Nanobody variants against a response regulator receiver domain

The target is a response regulator receiver domain-containing protein from Actinomycetes: MTLRILLADDQELVRTGLRTLCEREGDSTVIAEAADGHQAVALARAHRPEVVLMDLRLPGMDGITATRRILAEARDAIAPADS

The starting nanobody, numbered sequentially along its chain: QVQLQESGGGLVQAGGSLRLSCAASERLSSDSGMGWFRQGPGKEREFAAAIFLFVEIIYYADSVKGRFTISRDNDKNTVYLQMNSLKPDDTAVYYCAAARDFDGEEVYEESGYDYWGQGTQVTVSS

A model of the two together, with the target as the first chain:
Amino acid sequence: MTLRILLADDQELVRTGLRTLCEREGDSTVIAEAADGHQAVALARAHRPEVVLMDLRLPGMDGITATRRILAEARDAIAPADS
Amino acid sequence: QVQLQESGGGLVQAGGSLRLSCAASERLSSDSGMGWFRQGPGKEREFAAAIFLFVEIIYYADSVKGRFTISRDNDKNTVYLQMNSLKPDDTAVYYCAAARDFDGEEVYEESGYDYWGQGTQVTVSS
Repeated sequence: MTLRILLADDQELVRTGLRTLCEREGDSTVIAEAADGHQAVALARAHRPEVVLMDLRLPGMDGITATRRILAEARDAIAPADS
Repeated sequence: QVQLQESGGGLVQAGGSLRLSCAASERLSSDSGMGWFRQGPGKEREFAAAIFLFVEIIYYADSVKGRFTISRDNDKNTVYLQMNSLKPDDTAVYYCAAARDFDGEEVYEESGYDYWGQGTQVTVSS
């Protein structure tokens, strides 16, 4: 099974390099790229990736804050009766 | 009390690869995270990589991004650090760390982690 990866990094060249490395072996594919923390949260919600490569310093909403929101939404999704 | 045991360290030539393992003494909850720190000669211990166990959110320090890969066993008791394209500057004691309630706030800081391993030496020669 191919792992579906979200790349969250504000530098396009870094994202291009990471995408190449992730996809070289054929067992992973980059399904979305975010350039800021708000994009990271929105794309994680929309695409539900198995893996997020998160940069700590993102413009707008930093990687730490984006991580918290992604985790909170994932927790809500696995408790459907109450959320 | 969670105990962490690192393995896989050793001596390797520059350009080579090593794979470190860290086994936790008990199953960690989905709210947990694990990471690797390293301390080179005469340096402060520094963050290298971390992974959240619930959603696989992965962080790398800039100095290792693209060369090191963190991964985990599906049972979440063991994490790995695959180190490729090793350089002499990667010479360090590598420490495994774990946080019981890992919410991402201090992922790159030692204070964010509750449990620590003893460390395993990695030496990269030219």

All structures and outcomes here are computed predictions, not measurements.

1. Q: Does swapping I to V at binder position 57 enhance predicted affinity over the starting design? A: No, it is diminished. In CDR2, I57 nestles among target V52, M54, T67, I70 and L71, a largely hydrophobic patch. With valine, no reliable binding arrangement emerges. Being one carbon shorter, it probably underfills the site.

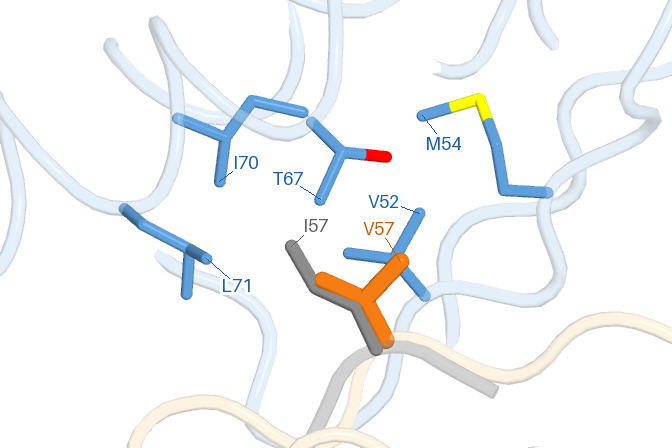
I to V at binder position 57, with the old side chain gray, the new one orange, and target V52, M54, T67, I70 and L71 blue. The close-ups each come from a single predicted structure, whose polar contacts are dashed; the description keeps to bonds found in a majority of the models.

2. Q: What happens to predicted binding on swapping Y to L at position 59? A: It likely goes up. Binder Y59 lies against target M54 and L56 and hydrogen bonds to target T67 and the G63 backbone. Leucine gives up those bonds but keeps the nonpolar contacts, while binder F47 gains target L56. A compact hydrophobic fit seems more valuable here than the hydroxyl. This becomes the best design so far.

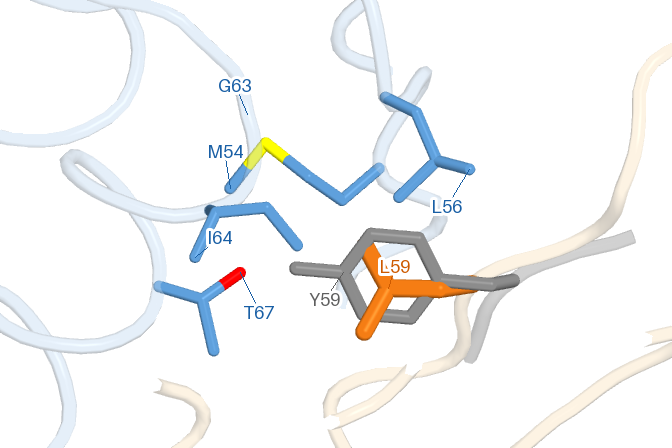
Y to L at binder position 59, with target M54, L56, G63, I64 and T67.

3. Q: How does swapping F to R at position 54, E to A at 56 and Y to D at 108 affect predicted binding strength? A: It increases greatly. Binder R54 still rests on target A74 and R75, though it loses I78. Binder A56 keeps its backbone hydrogen bond to target V52, which needs no particular side chain. In CDR3, D108 trades target I64 for L56, and D103 forms a salt bridge with target R68. No single swap can take the credit, and all three carry forward.

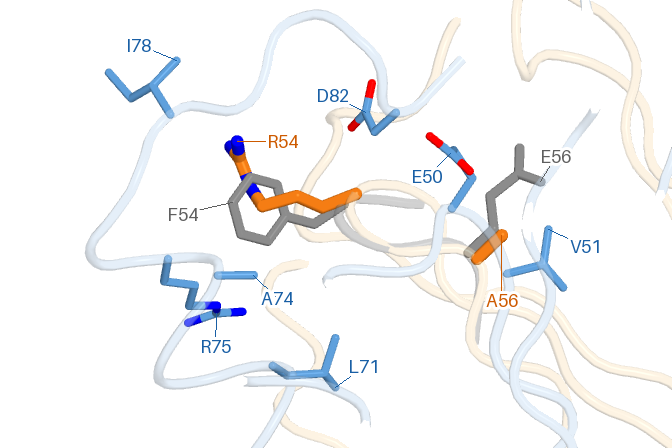
F to R at binder position 54 and E to A at 56, with target V51, L71, A74, R75 and I78.

4. Q: With I to K at position 57, I to V at 58 and L to W at 59, is the variant expected to bind less well than the best design so far? A: Yes, much weaker binding is predicted. Binder I58 pairs its backbone with target V52 and M54, as in a beta sheet, while its neighbors cover nonpolar surface. The variant cannot be placed reliably. A buried lysine or an oversized tryptophan could be responsible.

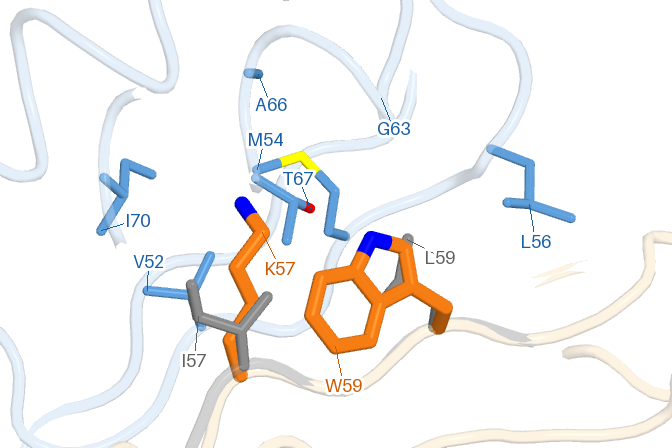
I to K at binder position 57 and L to W at 59, laid onto the earlier design's pose, with target V52, M54, L56, T67 and I70.

5. Q: So if I swap G to V at position 104, does predicted binding go down? A: Yes, it drops sharply. Binder G104 only grazes target I64, R68 and L71, whereas valine presses against I64, T67 and R68. Added contact does not explain a loss. Perhaps CDR3 needs glycine's flexibility or small size to sit against this helix.

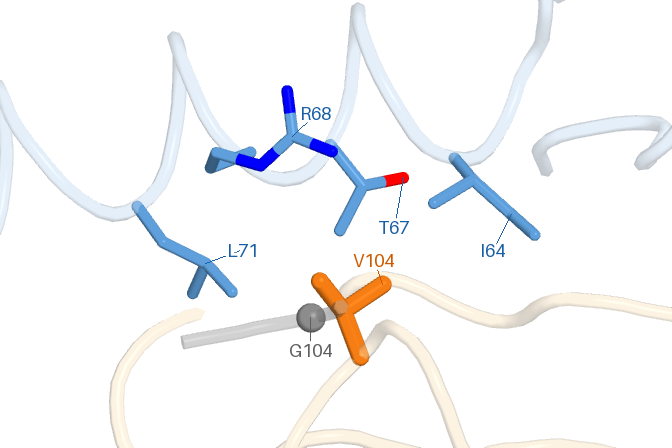
G to V at binder position 104, with target I64, T67, R68 and L71.

6. Q: Does the variant with R to Q at position 54, V to A at 55 and I to R at 57 show enhanced predicted affinity over the best design so far? A: No, it is greatly diminished. Binder R54 lies on target A74 and R75, V55 brushes the same helix, and I57 occupies the hydrophobic patch. The variant yields no trustworthy complex. Charge at 57 is a plausible cause, though the swaps are not separated.

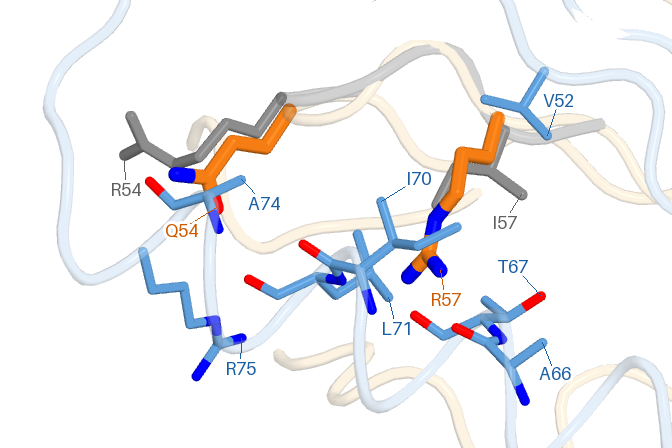
I to R at binder position 57 and R to Q at 54, laid onto the earlier design's pose, with target V52, T67, I70, L71, A74 and R75.

7. Q: What happens to predicted binding with F to D at position 102? A: It likely stays put. Either binder residue hydrogen bonds to target R75 through its backbone, which may explain why the side chain matters little. Binder D103 loses its salt bridge to target R68 without evident cost. The swap is not kept.

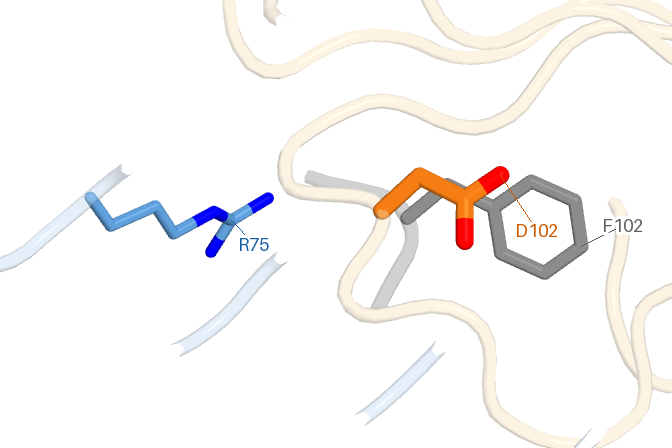
F to D at binder position 102, with target R75.

8. Q: What is the predicted impact of D to S at position 103 on binding strength? A: It decreases. Binder D103 forms a salt bridge with target R68, while the short, neutral serine only skims R68 and L71. Negative charge probably suits this arginine-bearing helix, although the previous variant suggests that this particular bridge is not the whole explanation.

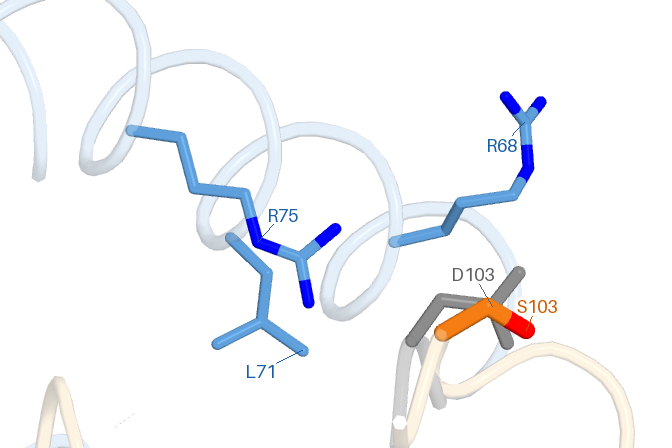
D to S at binder position 103, with target R68, L71 and R75.

9. Q: Is the variant with D to P at position 31, G to S at 104 and D to T at 108 predicted to bind less well than the best design so far? A: Yes, weaker binding is expected. In CDR1, proline forfeits D31's salt bridge with target R75. Binder S104 leans on target T67 and R68, T108 stays on target L56, and D103 loses its bridge to R68. Lost charge pairing or a crowded loop could each contribute.

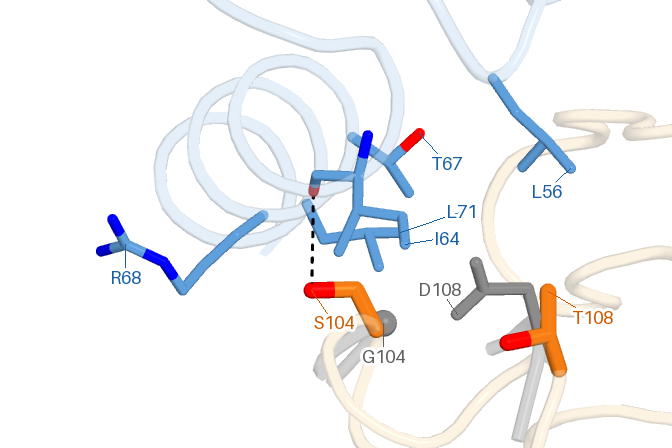
G to S at binder position 104 and D to T at 108, with target L56, I64, T67, R68 and L71.

10. Q: So if I swap I to Y at position 57, does predicted binding go down? A: Yes, it drops steeply. Isoleucine fits between target strand residue V52 and helix residues T67, I70 and L71, but tyrosine leaves the binder's placement uncertain. With valine also faring worse, the site appears selective for size and shape.

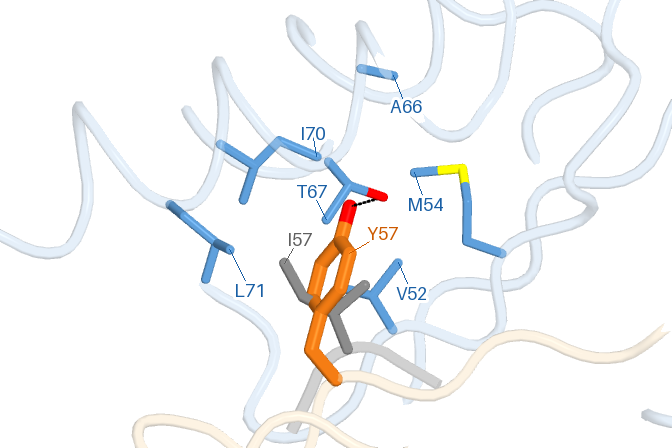
I to Y at binder position 57, with target V52, M54, T67, I70 and L71.

11. Q: Does L to R at position 59 enhance predicted affinity over the best design so far? A: No, it is much diminished. Binder L59 covers target M54 and L56, and with arginine no dependable complex emerges. These greasy side chains probably offer little to compensate a buried positive charge.

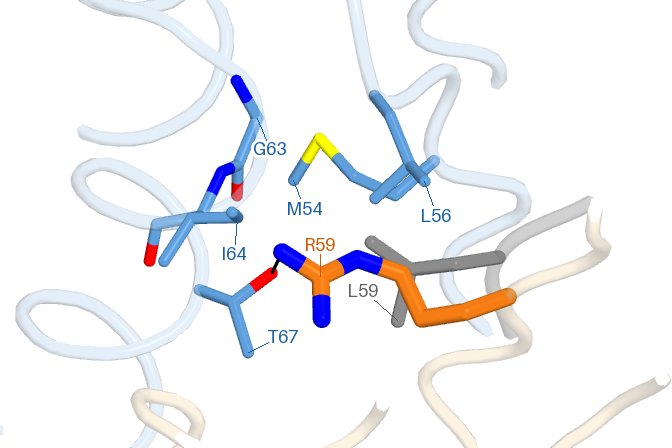
L to R at binder position 59, with target M54, L56, G63, I64 and T67.

12. Q: What happens to predicted binding with F to L at position 52, I to H at 57 and I to L at 58? A: It likely goes far down. Binder F52 and I57 share target T67 and L71, while I58 lies on target L53. The variant finds no convincing position. Histidine's polar ring may suit the hydrophobic site poorly, but either leucine could also contribute.

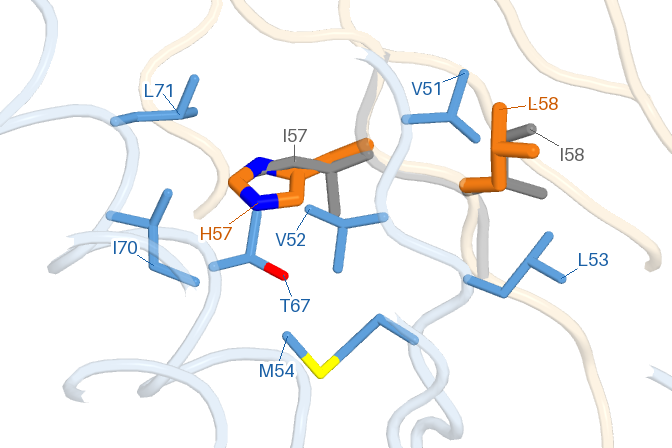
I to H at binder position 57 and I to L at 58, with target V52, L53, M54, T67, I70 and L71.

13. Q: How does V to Y at position 55 affect predicted binding strength? A: It decreases greatly. Binder V55 scarcely reaches target I70, L71 and A74. Tyrosine contacts target P49, V52 and I70 and hydrogen bonds to the P49 backbone, while binder R54 loses target A74. The gains do not account for the result; the ring may wedge CDR2 out of its preferred position.

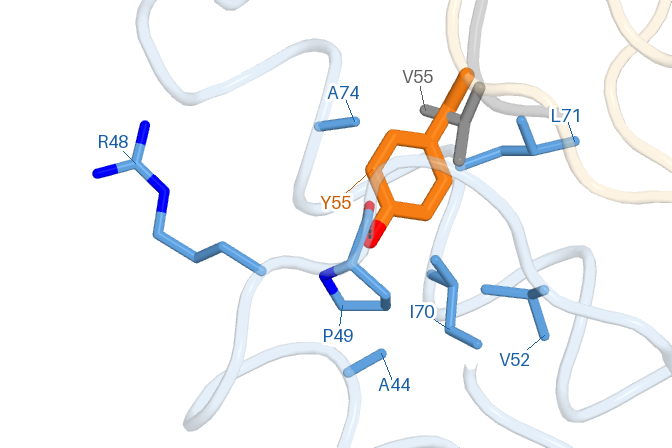
V to Y at binder position 55, with target P49, V52, I70, L71 and A74.

14. Q: With F to H at position 52, is the variant expected to bind less well than the best design so far? A: Yes, weaker binding is predicted. Binder F52 spans target T67 and L71, whereas histidine keeps only L71, and binder D103's salt bridge to target R68 disappears. A smaller, more polar ring probably covers this helix face less well.

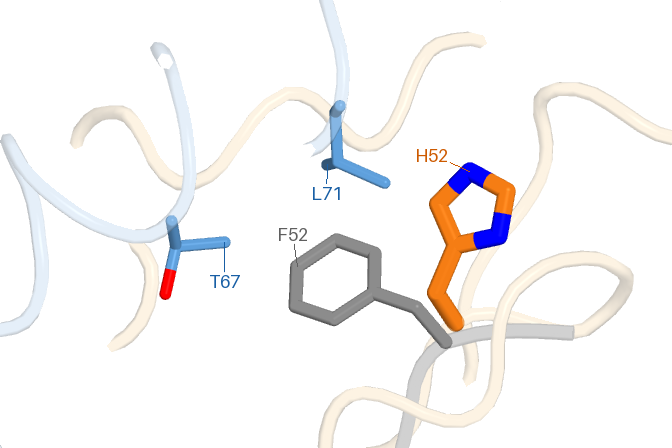
F to H at binder position 52, with target T67 and L71.

15. Q: So if I swap I to A at position 58, D to N at 101 and E to K at 105, does predicted binding go down? A: Yes, it drops a long way. Binder A58 keeps the backbone pairing but loses target L53. Binder N101 gives up a salt bridge to target R75, and K105 replaces one to target R68 with like charges side by side. Each change could hurt, and their shares are unknown.

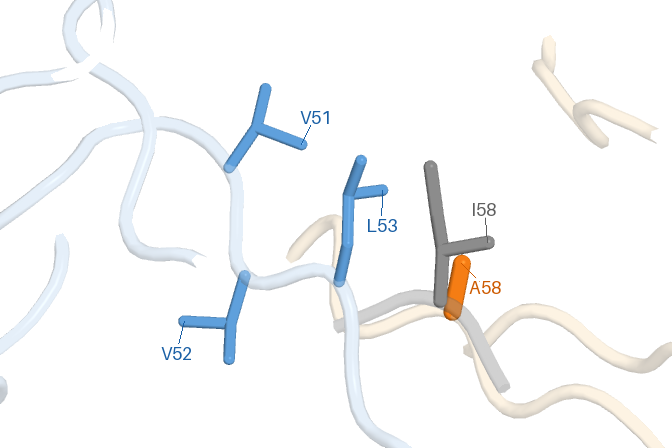
I to A at binder position 58, with target V51, V52 and L53.

16. Q: Does D to I at position 108 enhance predicted affinity over the best design so far? A: Yes, it is enhanced. Binder D108 sits against target L56, and isoleucine reaches both L56 and I64, although binder F47 loses L56. A branched hydrophobic side chain plausibly matches this nonpolar pair better than a charged one. The swap is kept.

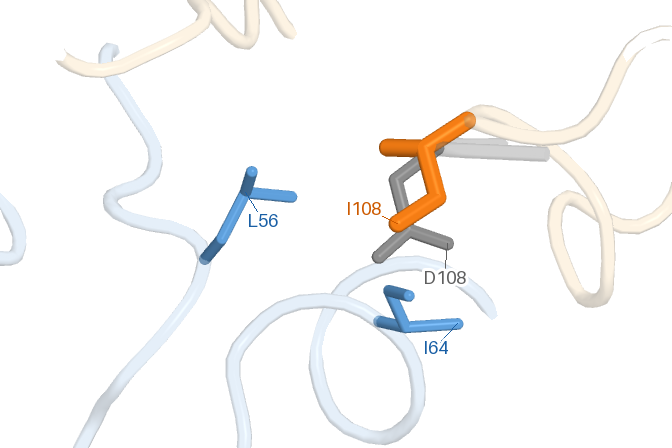
D to I at binder position 108, with target L56 and I64.

Variant 16 is the best overall, with far better predicted binding than the start and a confidently modelled interface. It carries R54, A56, L59 and I108: QVQLQESGGGLVQAGGSLRLSCAASERLSSDSGMGWFRQGPGKEREFAAAIFLRVAIILYADSVKGRFTISRDNDKNTVYLQMNSLKPDDTAVYYCAAARDFDGEEVIEESGYDYWGQGTQVTVSS

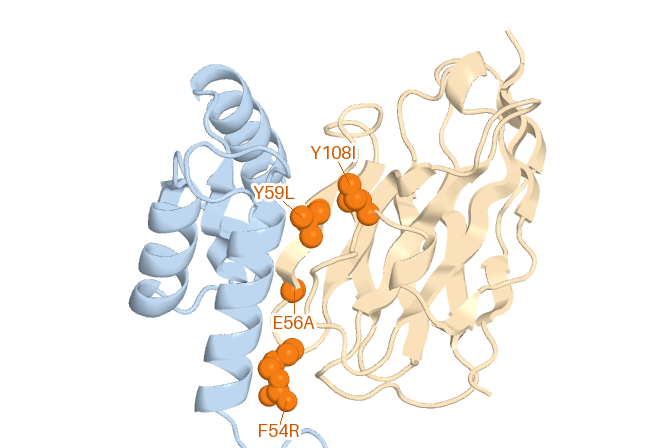
The whole final complex, with the target pale blue, the binder pale orange, and side chains that differ from the start as orange spheres.

The predictions favor a binder whose CDR2 backbone, at positions 56 and 58, pairs with target V52 and M54. Around that pairing, they favor well-fitted hydrophobic side chains: binder I57 between strand and helix, F52 on target T67 and L71, L59 on target M54 and L56, and I108 on target L56 and I64. Binder I58 covers target L53, though it is never changed alone. Acidic residues at binder positions 31, 101, 103 and 105 appear to suit target R68 and R75, even though individual salt bridges come and go.

The predictions disfavor replacing binder I57, putting positive charge at 59, or adding bulk at 55 or 104, even when that bulk creates new contacts.